Interviewer: What is the target, and where is the site?

Designer: It is a COQ10 START domain-containing coenzyme Q-binding protein from Magnetovibrio. The site spans a largely hydrophobic helical surface and neighboring strands and loops.

Interviewer: The target sequence is: MASYSETRRLEGLSAEQMFDLVLDVAKYPEFLPWCVATRVKSRSETEMVADMAVGFKMLREKYTSHVHWDRPHHIHIKDAGGPFKFLETDWLFRDTEGGCEIDFRIDFEFRSALLESVMGRIFTEAAHKMMAAFVTRAKDIYLI

The starting 80-residue minibinder is: DREEDVRLLYRFLAKLVKDLDPEDKEEFYKFYKAVVTGDPDKKKYYKELRRKLPEEAKDINFFLVLISMINPEFDDYFDQ

The two are predicted to dock like this:
Amino acid sequence: MASYSETRRLEGLSAEQMFDLVLDVAKYPEFLPWCVATRVKSRSETEMVADMAVGFKMLREKYTSHVHWDRPHHIHIKDAGGPFKFLETDWLFRDTEGGCEIDFRIDFEFRSALLESVMGRIFTEAAHKMMAAFVTRAKDIYLI
Amino acid sequence: DREEDVRLLYRFLAKLVKDLDPEDKEEFYKFYKAVVTGDPDKKKYYKELRRKLPEEAKDINFFLVLISMINPEFDDYFDQ
């Protein structure tokens, strides 16, 4: 089992704004270049199941995300499939003076040592790029 | 970064196909060669690879998505 974590302090953005941005998976194709499509299959007040499609050029792979949340503080995501034995993500949001703080944690294990040896470092770099994309999107839609 | 990304892809392919018999290994190399040379038939070779080695193709696809997230210039190796 391995983990990646990152903490961001953001000025001028509230915890609820960032929570809503991360939870709105239907908008991911608008600002995540690798996200080709999303489809919300079911949604309640505290959980959602969504089909996700990622891609590069003509290549497409699909997976299902099981999302559970405690508004506006916590989003937990379980992903299934691909090169992972398991992949779970936690987003924690809290308000600060003048902004908010986000804690982002991924717990994961690759299906094999081969996959870990090839993908491990680039996966954690990709996780960082994903967080950066959410921050850029938030600034684009909430700040002037 | 272009040369390093190609080396990383080659390393991954070599590890995935290490234990395949020669015929299956050749199918892998056809796709890789088609991508590198800009062969207009690369989509056909990919379809054959995915049919023959479906789980390996999924792993390659996720790998390429990850590389594209960290290196957008990697796109230039895979002509549309």

How are changes judged?

Designer: Every structure and binding outcome here is computed, not measured. Each step is compared with the parent, the best design so far, and only improvements carry forward.

Interviewer: Does D59L with V65P strengthen binding?

Designer: No, predicted binding weakens sharply. Both sit in binder helix 4. Leucine loses aspartate's salt bridge to target R111, while proline trades target G55 for F56 and may distort the helix. Either could be responsible.

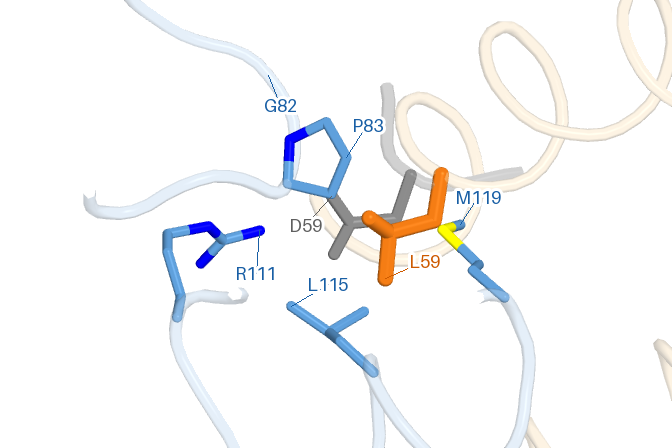
D59L beside target P83, R111 and L115, with the old side chain gray, the new orange and target residues blue. These views use one predicted model apiece and draw its polar contacts as dashes; the discussion ignores those that don't recur across predictions.

Interviewer: After L66V and F78Y, is binding more or less avid?

Designer: Far less, by prediction. In the parent, L66 meets target M119, I122 and F123, and F78 in helix 5 meets target F56 and K57. The variant cannot be placed reliably, so its contacts offer no explanation.

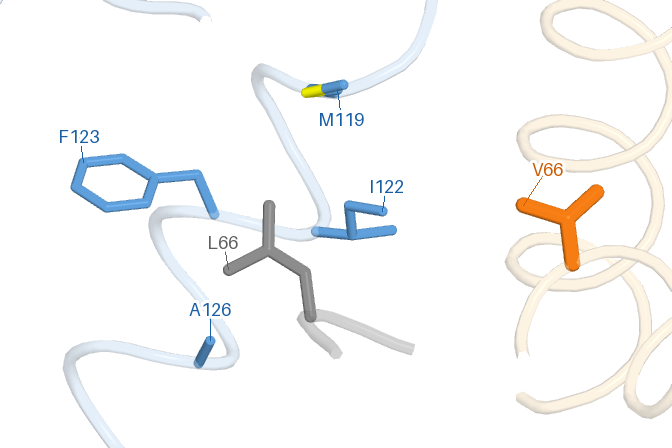
L66V overlaid on the parent's pose, near target M119, I122 and F123.

Interviewer: How does Y46V with Q80H rank against the parent?

Designer: They look equivalent in the model. Valine in helix 3 gives up tyrosine's contacts with target M58 and L59, while loop position 80 makes no lasting contact either way. New interactions, including binder E55 pairing with target R111, may compensate.

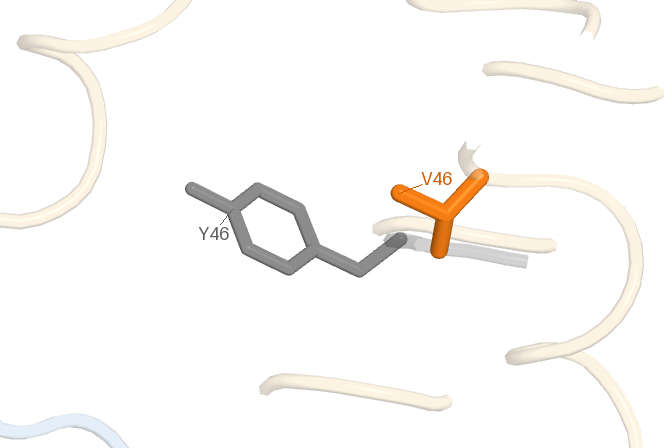
Y46V, with the parent overlaid on the new pose and no target residue close enough to draw.

Interviewer: Does F62T with F63W bring stronger binding?

Designer: No, computed binding is much weaker. These helix 4 phenylalanines cover target residues including P83, M119 and I122. Shrinking one and enlarging the other may spoil the fit, though the variant's placement is uncertain.

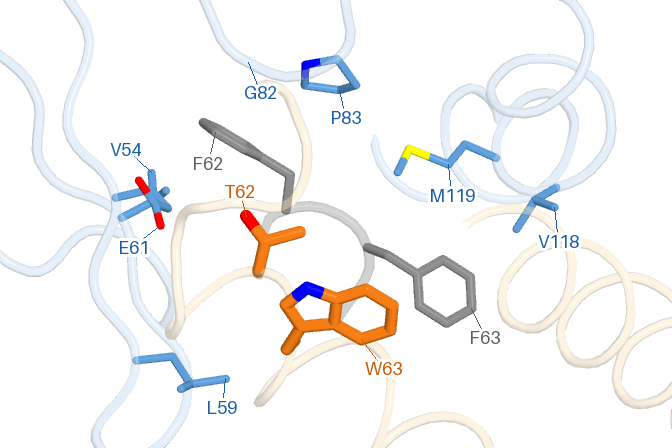
F62T and F63W overlaid on the parent's pose, near target E61, P83, V118 and M119.

Interviewer: With K42Y and I70V, is the hold tighter or looser?

Designer: Tighter, the model predicts, so both carry forward. Lysine in helix 3 only grazes target M58, whereas tyrosine lies against target K57 and L59. Valine keeps isoleucine's contacts with target I122, E125 and A126. The ring's added packing plausibly helps, but neither substitution is tested alone.

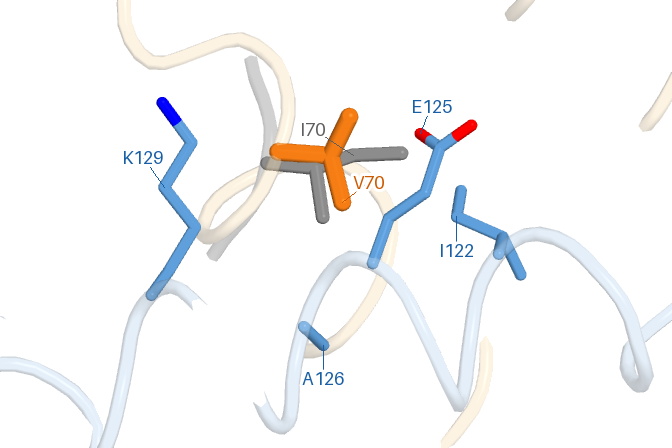
I70V beside target I122, E125, A126 and K129.

Interviewer: Which binds more strongly, F12L with L66E or the parent?

Designer: The parent, by a wide predicted margin. Position 12 in helix 1 keeps target V118 and M119. Glutamate at 66 loses target M119, I122 and F123, touching only A126. A charge probably suits this oily patch poorly.

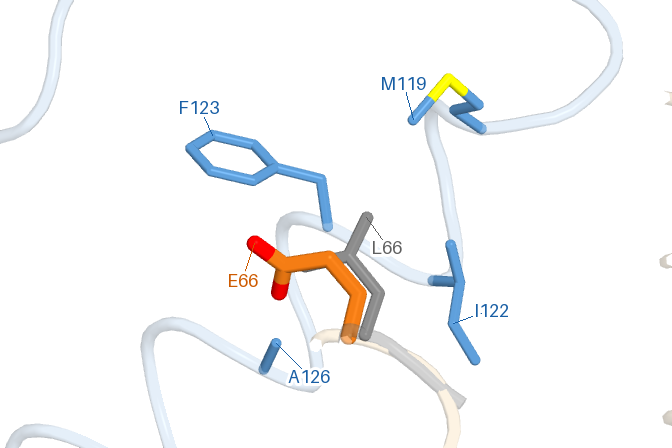
L66E beside target M119, I122, F123 and A126.

Interviewer: Does D59M with L66A improve binding?

Designer: No, modelled binding weakens. Methionine adds contact with target P83 but forfeits the salt bridge to target R111. Alanine retains only target I122 from leucine's three partners, probably leaving the patch underfilled.

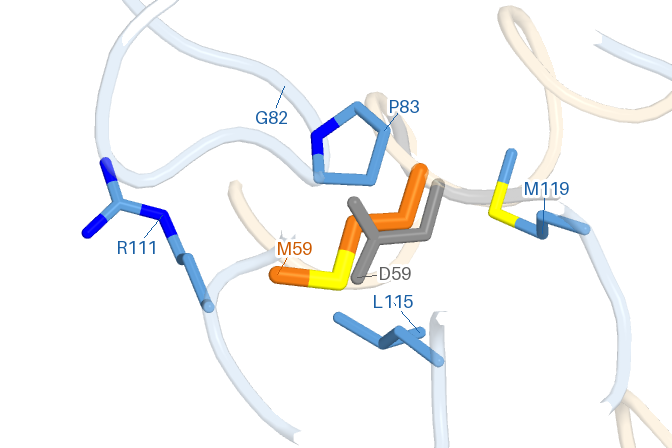
D59M beside target P83, R111 and L115.

Interviewer: After I67Y and D79H, does affinity rise or fall?

Designer: It is predicted to fall. Isoleucine in helix 4 rests against target I122, which tyrosine merely brushes. Histidine in the terminal loop loses aspartate's salt bridge to target K57. Either loss could matter.

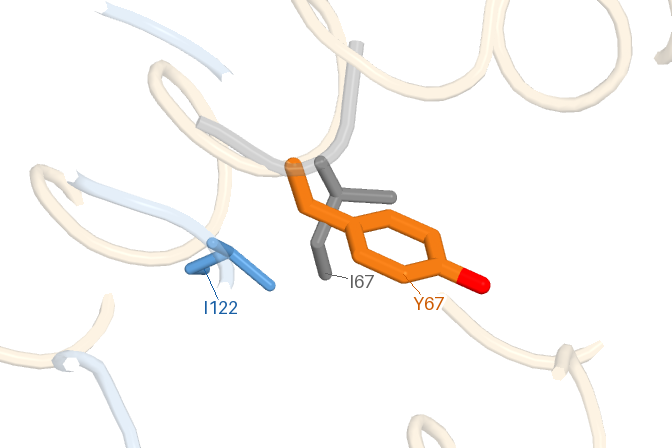
I67Y beside target I122.

Interviewer: Where does R50K with V70M rank?

Designer: Below the parent in predicted strength. Lysine in helix 3 preserves the salt bridge to target E61 and adds a hydrogen bond to target R60's backbone. Methionine loses target A126, and binder I67 loses target I122, suggesting the longer side chain fits less neatly.

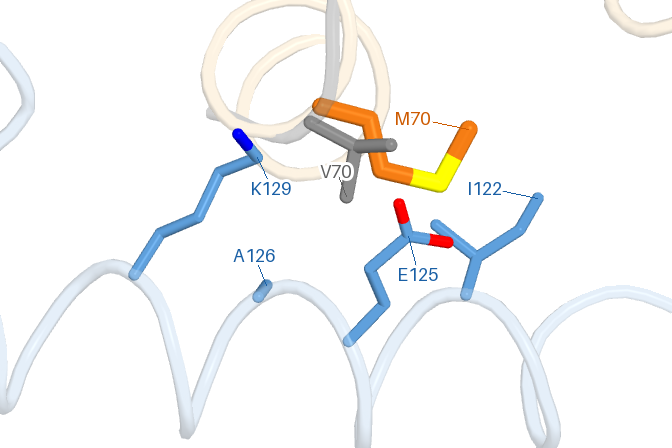
V70M beside target I122, E125, A126 and K129.

Interviewer: Does D59T with M69I give stronger binding?

Designer: Yes, stronger binding is predicted, and both are kept. Threonine replaces the salt bridge to target R111 with a hydrogen bond and shifts from target L115 to P83. Isoleucine, also in helix 4, keeps target W34, A126 and M130 and adds K129. These branched side chains may fit more snugly, though their contributions cannot be separated.

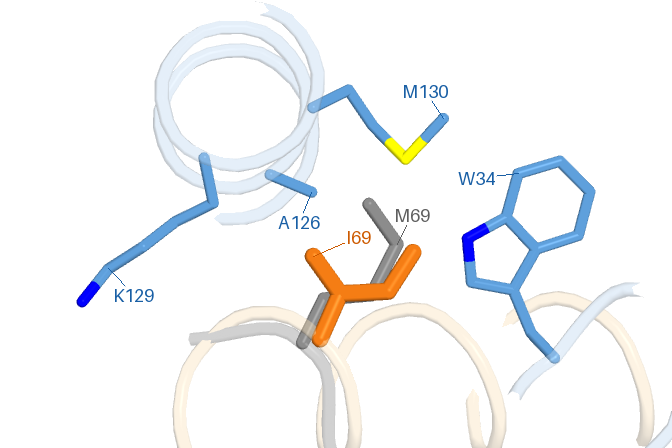
M69I beside target W34, A126, K129 and M130.

Interviewer: After K15V and D75E, does it bind more or less avidly?

Designer: More avidly in the model, so both join the parent. Valine in helix 1 trades a hydrogen bond with target S117 for contact with target L115, keeping L114 and V118. Glutamate in helix 5 adds packing against target K57 and a hydrogen bond to its backbone. Better hydrophobic matching and longer reach could each contribute.

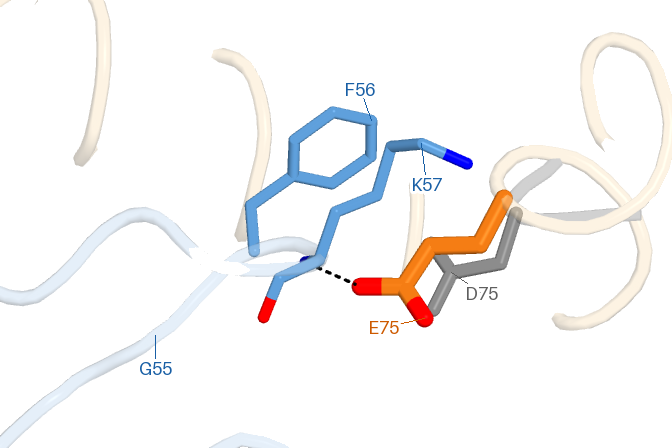
D75E beside target G55, F56 and K57.

Interviewer: Rank R50K with F63G against the parent.

Designer: Their computed binding is about equal, so the parent stays. Lysine again keeps target E61 and reaches target R60's backbone. Glycine gives up nearly all of phenylalanine's contact with target M119 and I122. That ring may be dispensable, or gains such as binder L8 meeting target I122 may offset its loss.

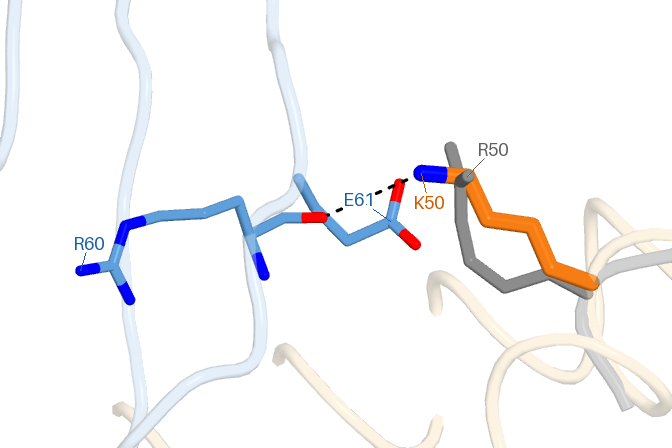
R50K beside target R60 and E61.

Interviewer: Does F12L with L66A strengthen binding?

Designer: No, binding is expected to weaken. Position 12 still meets target M119, but alanine loses target F123 and only skims I122. This again suggests that position 66 needs hydrophobic bulk.

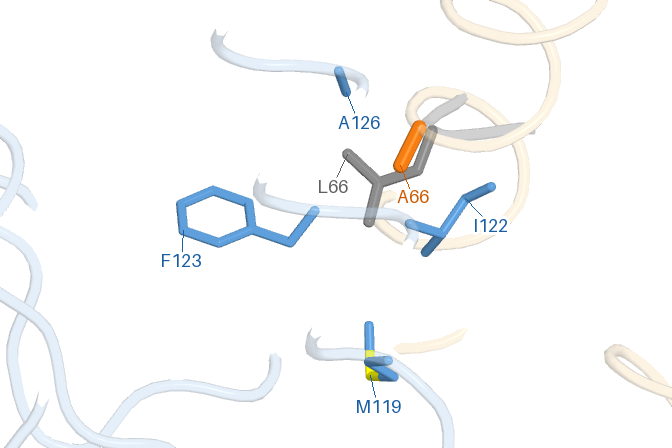
L66A beside target M119, I122, F123 and A126.

Interviewer: With V15L and Y42F, is binding tighter or looser?

Designer: Much looser, by prediction. Leucine loses target L115. Phenylalanine keeps target K57 and L59 but loses tyrosine's hydrogen bond to target M58's backbone. Valine's shape, tyrosine's hydroxyl or both may matter.

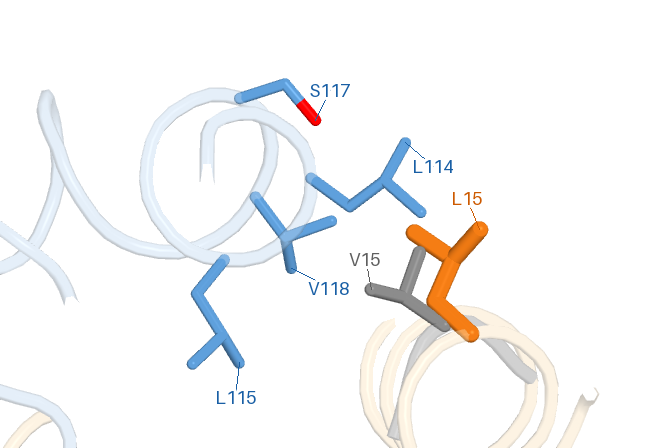
V15L beside target L114, L115, S117 and V118.

Interviewer: Which is stronger, F31Y with R50S or the parent?

Designer: The model favors the parent. Tyrosine in helix 2 loses most of phenylalanine's contact with target L59. Serine offers target E61 a hydrogen bond in place of arginine's packing and salt bridge, probably a poor exchange.

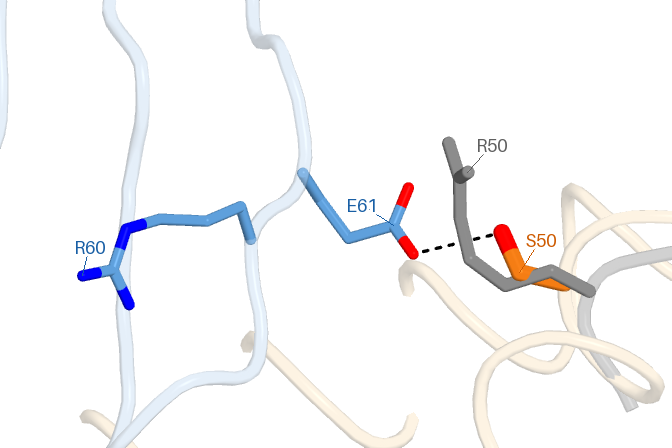
R50S beside target R60 and E61.

Interviewer: Does Y42A with R50K bind more strongly?

Designer: No, predicted binding weakens. Alanine loses tyrosine's hold on target K57, M58 and L59, while lysine keeps the salt bridge to target E61. The missing tyrosine seems the likelier cause, though it is not isolated.

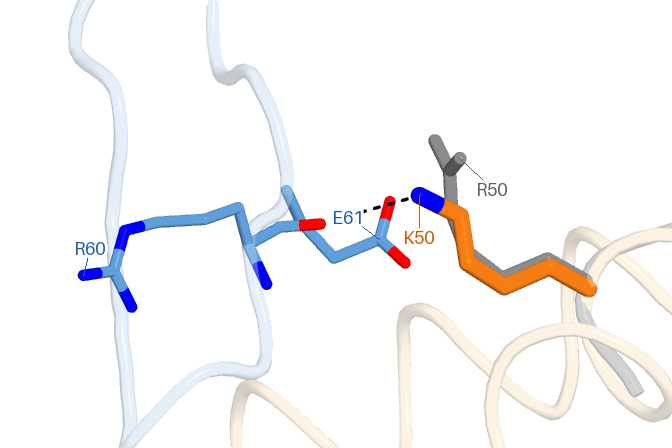
R50K beside target R60 and E61.

Interviewer: Which design is best overall?

Designer: The one carrying K15V, K42Y, D59T, M69I, I70V and D75E. Its predicted binding is far stronger than the starting design's, and its interface is modelled with confidence.

Its sequence is: DREEDVRLLYRFLAVLVKDLDPEDKEEFYKFYKAVVTGDPDYKKYYKELRRKLPEEAKTINFFLVLISIVNPEFEDYFDQ

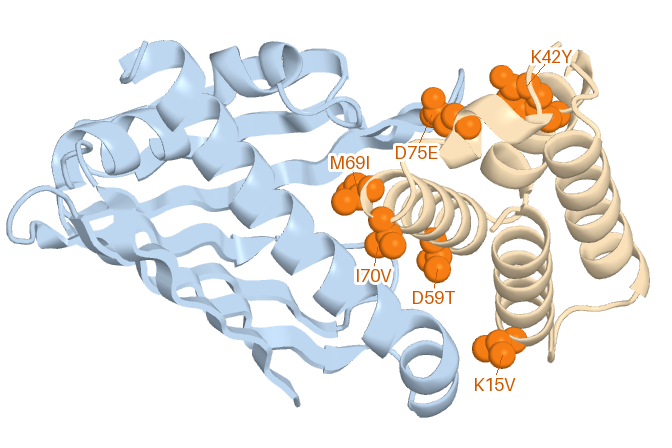
The final complex, with the target pale blue, the binder pale orange and substituted side chains as orange spheres.

Interviewer: What does this target want from a binder?

Designer: The predictions favor a hydrophobic face on binder helix 4: aromatic F62 against target P83, F84 and F123, bulky L66 against target I122 and F123, and branched V65, I67, I69 and V70 alongside. Binder T59 and V15 supply compact side chains at target P83 and L115, respectively.

Along the target's strands and loops, they favor packing combined with polar bonds: binder Y42 to target M58's backbone, a positive charge at binder position 50 for target E61, and acidic binder E75 and D79 near target K57.

They disfavor small or charged residues at binder position 66, proline within helix 4, larger residues at 67 or 70, and replacing Y42. Because the substitutions come in pairs, each single-position preference remains an inference.